# Residue replacements in a minibinder against a DUF306 domain-containing protein

The target was a DUF306 domain-containing protein.

Target sequence: MHPILGTWDVSLKTPIGTLRATYVFDDVSGALTGTASTASETVALAALVCDGPRVTWRQSVTRPMRLNLDFDVVVDGATLTGHSRAGRLPRTAVTGTRRDQASGDTRC

Starting binder sequence: SRKELIREGLRVVLAARGATDEEMMEAIKEIKKIVPDSPELFGIFVFALLANNKLPFTFEEKNQ

Backbone model:
Amino acid sequence: MHPILGTWDVSLKTPIGTLRATYVFDDVSGALTGTASTASETVALAALVCDGPRVTWRQSVTRPMRLNLDFDVVVDGATLTGHSRAGRLPRTAVTGTRRDQASGDTRC
Amino acid sequence: SRKELIREGLRVVLAARGATDEEMMEAIKEIKKIVPDSPELFGIFVFALLANNKLPFTFEEKNQ
């Protein structure tokens, strides 16, 4: 149904290097859900909201220091683009490429 | 120089991979000593430190 459903290889480009993770979005009983993962860990995304092709969510750290990382992206086919913002820092460019093109049907 | 500050800050961030909360706070103190006059660089290094230890990211430094 939503164009963000599926698996994405996502990059955040910062001035000192690139952060990479795998994001998976799924529809569970009509509600969009998401996770972010590396080989060693997986976490759920918070505050996941859609507005057409635009999707926003949050990932947070509370210890040792509070950090909120807010994502705001737009999906266009096999590509997502947008920004993330960590606290009051300047926005970081976000890009993503859809990984899984297997015949998952999106007829809803 | 800015390149040298980035190199030193990256050393601290990368050395702290797998760090405990207490070790991360010590790394933050060290980063402050490296970039005492740049709130922007301080923030970027602290973000990378936290992301690399508490969020599910793999960090890849820039090649020179």

All structures and outcomes below were computational predictions, not laboratory measurements.

## F59→Y

The prediction for F59→Y was a large setback. In the parent, here the starting design, F59 lay on the binder's strand against target I16, G17 and L19. Tyrosine kept these contacts and added a hydrogen bond to the I16 backbone, but binder K62 lost its own backbone bond to I16, and binder P56 left target E41. The hydroxyl may have disturbed the neighboring backbone pairing.

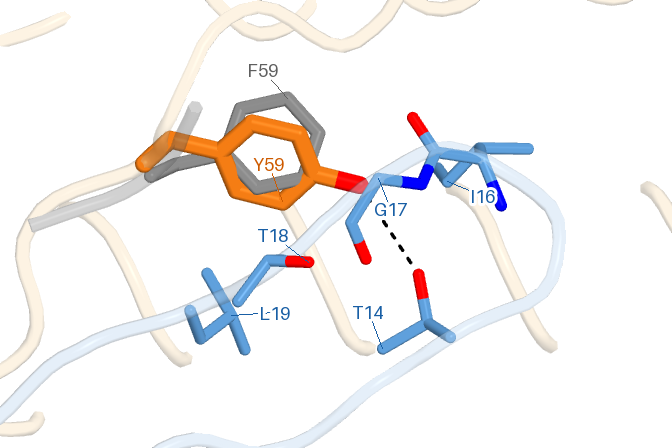
F59→Y beside target I16, G17 and L19, with the old side chain in gray, the new one in orange and target residues in blue. In every panel, a dashed line is a polar contact in that particular model; some don't hold up in repeat predictions, and the text doesn't count them.

## K54→M

Versus the parent, K54→M was predicted to bind far worse. K54, in binder helix 3, rested on target V61 and hydrogen-bonded to the backbone of target R63. Methionine touched both residues but had no side-chain donor for that bond, a plausible cause of the decline. The backbone bond between binder K62 and target I16 also disappeared.

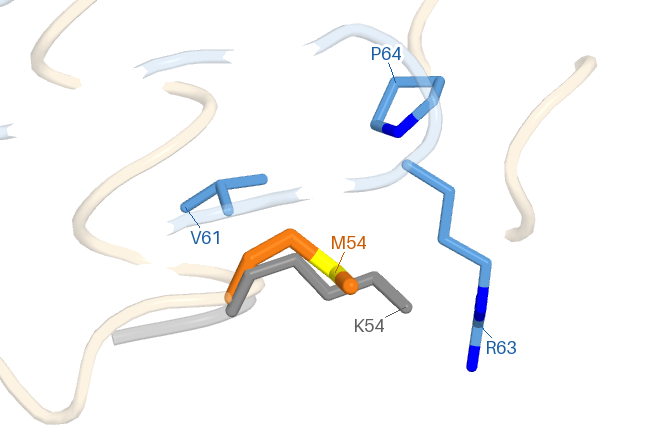
K54→M beside target V61, R63 and P64.

## I44→L

I44→L left the binder's expected affinity on par with the parent's and was not retained. Both isomers, in helix 3, lay against target loop residues P15 and I16. Binder K62 again lost its bond to target I16, so that loss alone was unlikely to explain the preceding setbacks.

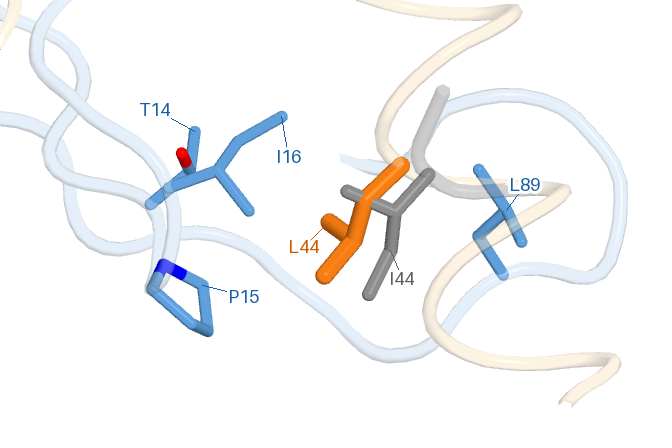
I44→L beside target T14, P15, I16 and L89.

## K54→F

Next came K54→F, which sharply worsened modelled binding. The ring contacted target V61 and P64 but could not hydrogen-bond to target R63, and binder D21 also lost contact with R63. New contacts from binder L55 to target Q59 and from binder F57 to target Y23 apparently did not compensate.

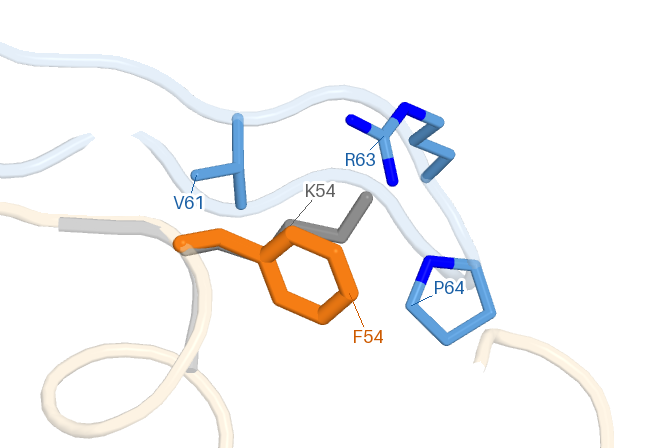
K54→F beside target V61, R63 and P64.

## L55→H

Compared with the parent, the L55→H mutant showed a large loss of predicted affinity. This binder loop position still touched target V61, but polar histidine probably suited that nonpolar neighbor less well. Other contacts shifted: binder F47 exchanged target A86 for L12, while binder L10 and D21 parted from target I16 and R63, respectively.

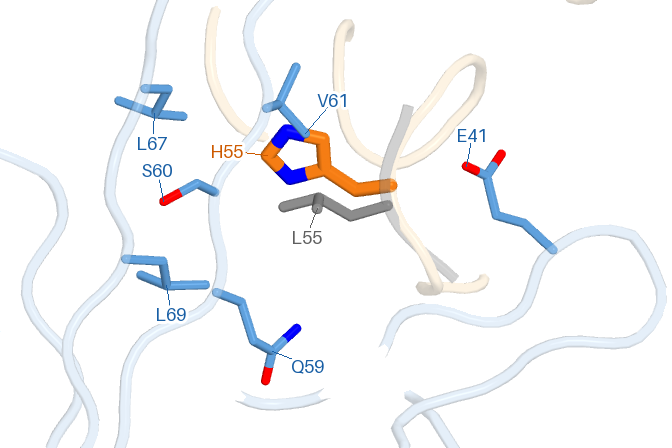
L55→H among target Q59, V61, L67 and L69.

## K62→Y

Against the parent, K62→Y was computed to be far worse. K62, in the loop after the binder's strand, had formed a backbone hydrogen bond with target I16. The mutant could not be placed reliably on the target, so no contacts were available to explain the result.

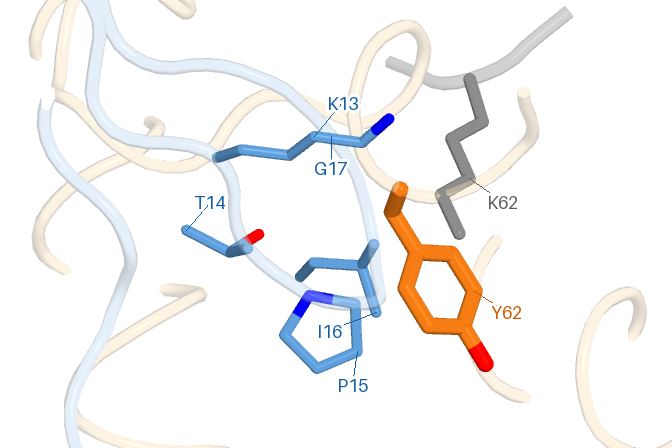
K62→Y laid onto the parent's pose, near target T14, P15, I16 and G17.

## F57→M

For F57→M, the prediction was an improvement, and this mutant became the parent. From a binder loop, F57 had reached target strand residues L12, L19, R20, A21 and L69. Methionine kept L19, A21 and L69, gave up L12 and R20, and reached target F71. Its flexible chain may have fitted this largely hydrophobic patch more easily than a rigid ring.

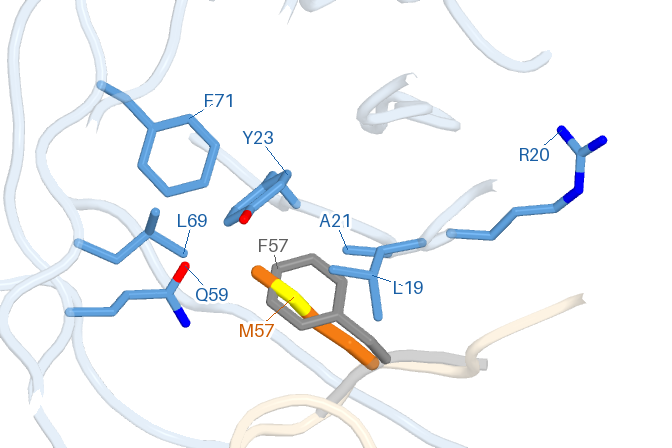
F57→M among target L19, A21, L69 and F71.

## R2→M + M57→R

Relative to the parent, R2→M + M57→R was expected to bind far worse. Binder R2, in helix 1, had made no consistent target contact, and the mutant's binding position was uncertain. Introducing a charge where binder M57 had met target L19, L69 and F71 was the likelier cause, although neither replacement was tested alone.

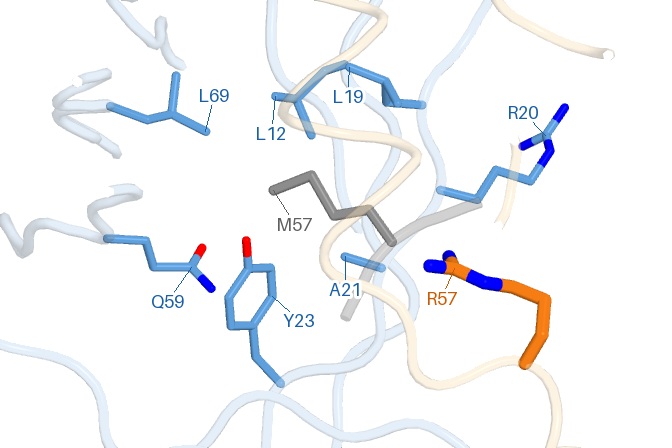
M57→R laid onto the parent's pose, among target L12, L19, A21 and L69.

## G43→A + K54→F

G43→A + K54→F likely made a far poorer binder than the parent. In helix 3, alanine's methyl group firmed up a marginal contact with target L89. Binder F54 again met target V61 and P64 without the hydrogen bond to target R63, and binder D21 again left R63. The resemblance to K54→F alone suggested that alanine could not offset it.

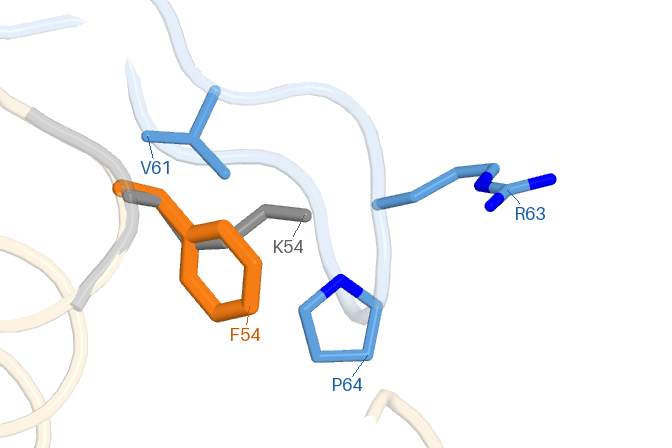
The K54→F replacement of this pair, beside target V61, R63 and P64.

## I44→W

The next replacement, I44→W, left predicted binding about the same and was not adopted. Tryptophan kept target P15 and I16 and extended to target T14, L89, P90 and T92. Helix 3 thus had room for a large ring here, but broader contact brought no evident benefit.

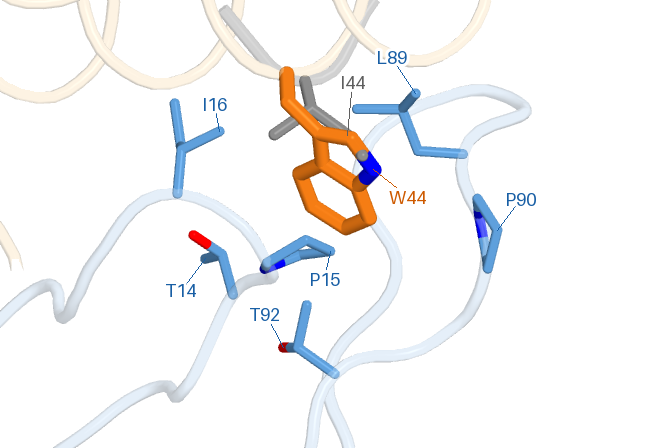
I44→W among target T14, P15, I16, L89, P90 and T92.

## E61→P

In comparison with the parent, the binder carrying E61→P gained predicted affinity, and the replacement was carried forward with M57. Both residues only grazed target I16 and G17, although neighboring binder K62 now nestled against I16. Proline restricts backbone rotation and may have held the end of the binder's strand in a shape suited to the target loop.

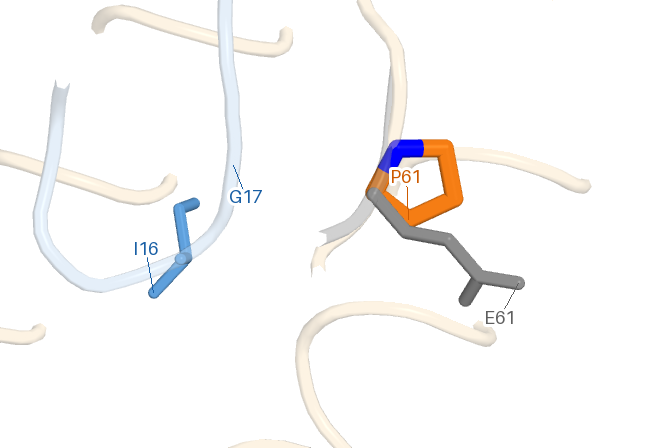
E61→P beside target I16 and G17.

## K54→F + K62→Y

The computed result for K54→F + K62→Y was worse than for the parent. Binder Y62 kept the backbone bond to target I16, lay along target P15, I16 and G17, and hydrogen-bonded to the backbone of target T14. Binder F54 once more lacked the bond to target R63. That loss may have outweighed any benefit from tyrosine, but the effects were not separated on this parent.

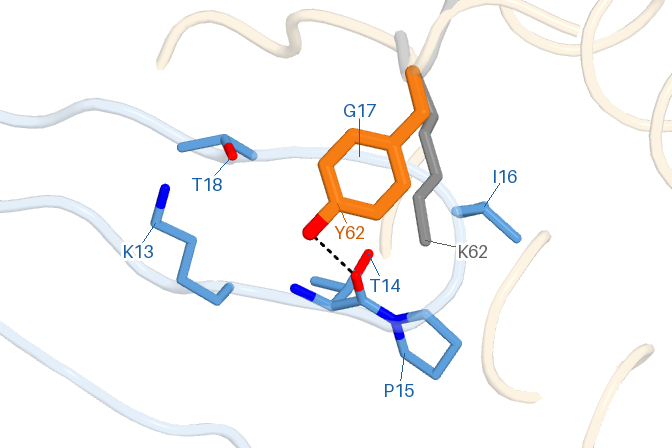
K62→Y beside target T14, P15, I16 and G17.

## L10→S + I44→W

The modelled outcome of L10→S + I44→W was an improvement, and both replacements entered the parent. In helix 1, serine retained little of leucine's contact with target I16, while binder W44 again spanned target T14, P15, I16, L89, P90 and T92. The backbone of binder L55 gained a hydrogen bond to target Q59, and binder P56 met target T38.

I44→W alone had been neutral on an earlier parent. A smaller residue at position 10 may have helped the ring settle, but without a single L10→S mutant, neither replacement could be credited.

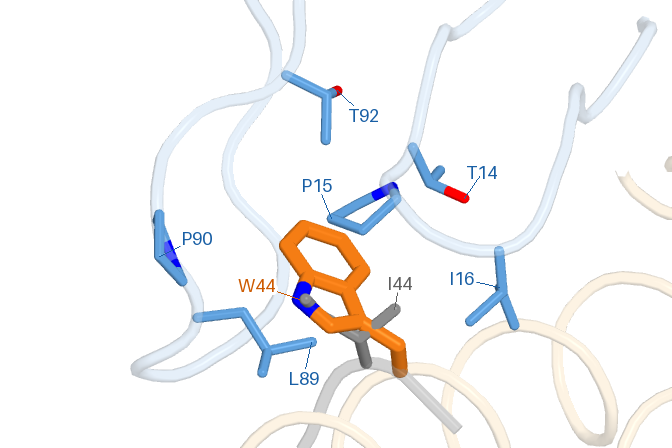
The I44→W replacement of this pair, among target T14, P15, I16, L89, P90 and T92.

## W44→F

Versus the parent, W44→F was predicted to bind about equally well, and W44 stayed. Phenylalanine reached the same target residues, suggesting that neither the extra bulk nor the indole NH of tryptophan was needed.

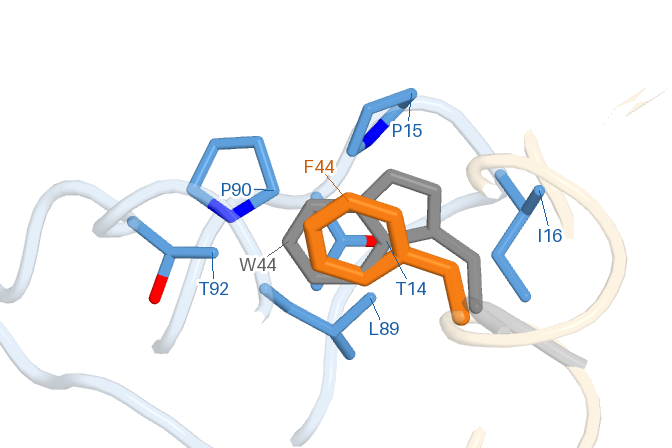
W44→F among target T14, P15, I16, L89, P90 and T92.

## F45→K

With F45→K, the binder was expected to be far poorer than the parent. Both side chains reached target I16 from helix 3, so contacts alone did not explain the difference. Lysine probably covered that hydrophobic residue less well, and its charge may have disturbed the binder's own packing.

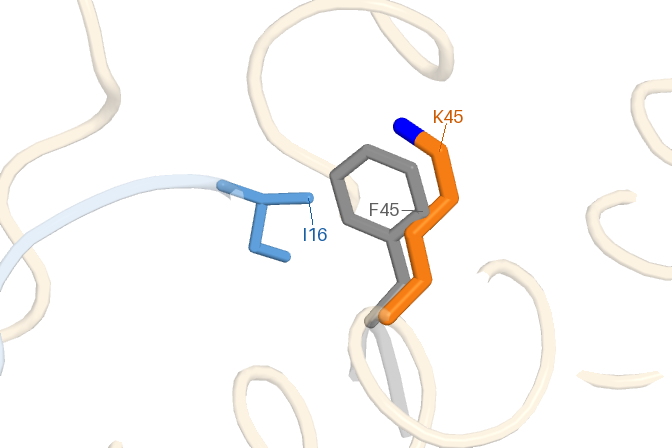
F45→K beside target I16.

## I28→L + F45→R

Then came I28→L + F45→R, which greatly weakened computed binding. Binder L28, in helix 2, preserved the contact with target M65, whereas binder R45 scarcely reached target I16 and binder W44 lost target T92. Together with F45→K, this suggested that position 45 tolerated positive charge poorly, though a contribution from L28 could not be excluded.

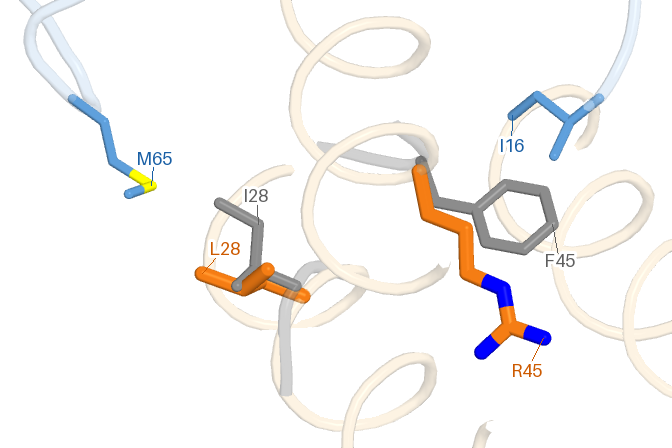
I28→L + F45→R with target M65 and I16.

## M24→W + K54→W

Compared with the parent, the M24→W + K54→W mutant lost predicted affinity. Binder W24, in helix 2, touched target M65 as well as P64, but binder M25 lost P64 and binder I28 lost M65. Binder W54 lay on target V61 and P64 without bonding to R63. The two rings may have crowded this target loop, in addition to costing the hydrogen bond.

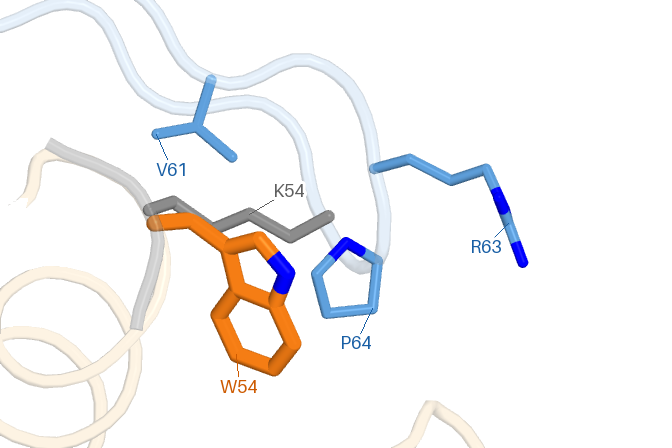
K54→W beside target V61, R63 and P64.

## D21→W + E60→Y

With the parent as reference, D21→W + E60→Y came out far worse in the predictions. Binder D21, in helix 2, had formed a salt bridge with target R63, and binder E60, on the strand, another with target R20. No dependable arrangement of the mutant complex emerged. Removing both acidic partners was a plausible cause, but their separate contributions remained unknown.

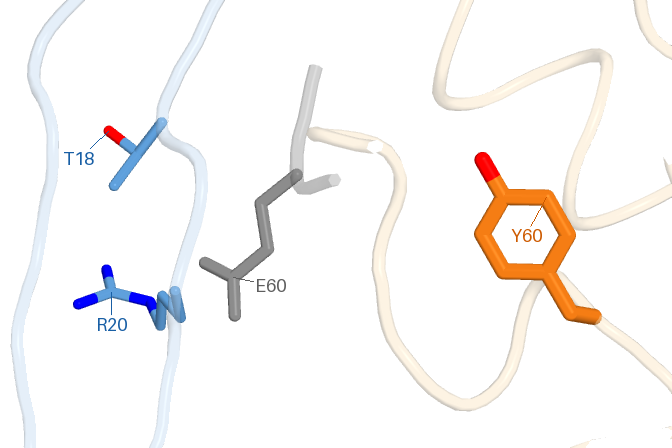
E60→Y laid onto the parent's pose, beside target T18 and R20.

## E40→L + W44→M

The prediction for E40→L + W44→M was a neutral change, and the parent was kept. In helix 3, binder M44 held target P15, I16 and L89 but gave up T14, P90 and T92. Binder E40 had only brushed target P15, whereas leucine settled against P90, perhaps making up for the smaller residue at position 44.

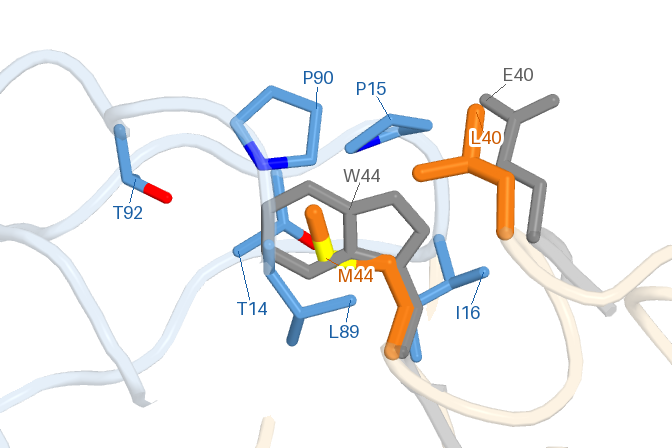
E40→L + W44→M among target P15, I16, L89 and P90.

## L10→S + I44→W + F57→M + E61→P

The best design overall carried these four replacements. It was predicted to bind far better than the starting design, and its interface was modelled with confidence.

Final binder sequence: SRKELIREGSRVVLAARGATDEEMMEAIKEIKKIVPDSPELFGWFVFALLANNKLPMTFEPKNQ

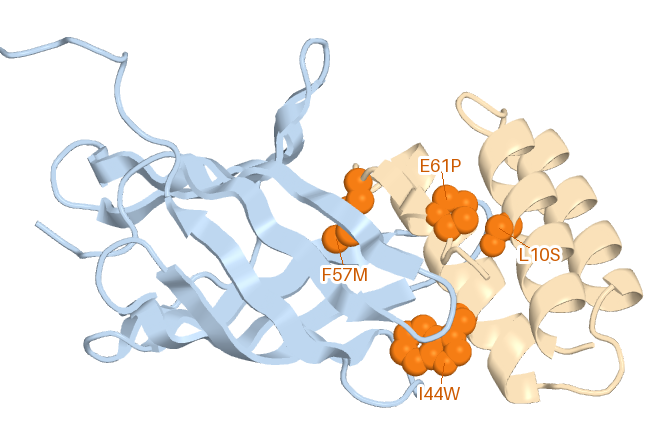
The whole final complex, with the target in pale blue, the binder in pale orange and side chains differing from the start as orange spheres.

## What the predictions favored

The favored binder paired its backbone with a target strand and the adjoining loop, through hydrogen bonds from binder T58, E60 and K62 to target R20, T18 and I16, respectively. Along this binder segment, proline was preferred to glutamate at 61, and phenylalanine to tyrosine at 59.

Hydrophobic side chains carried much of the remaining interface. Binder F47, A51 and M57 gathered around target L19, with flexible methionine preferred at 57. Binder F45 covered target I16, and binder L55 covered target V61. Binder position 44 accepted several nonpolar residues, and the best design combined tryptophan there with serine at 10.

At the target loop spanning R63 to M65, binder M24, M25, I28 and L50 supplied nonpolar contacts, while binder K54 supplied a hydrogen bond to the target backbone. Every mutant lacking that lysine was predicted to bind worse. Acidic binder residues D21 and E60 complemented target R63 and R20.

The predictions argued against hydrophobic replacements at binder position 54, positive charge at 45 and probably 57, histidine at 55, tyrosine at 59 or 62, and removal of both salt bridges together.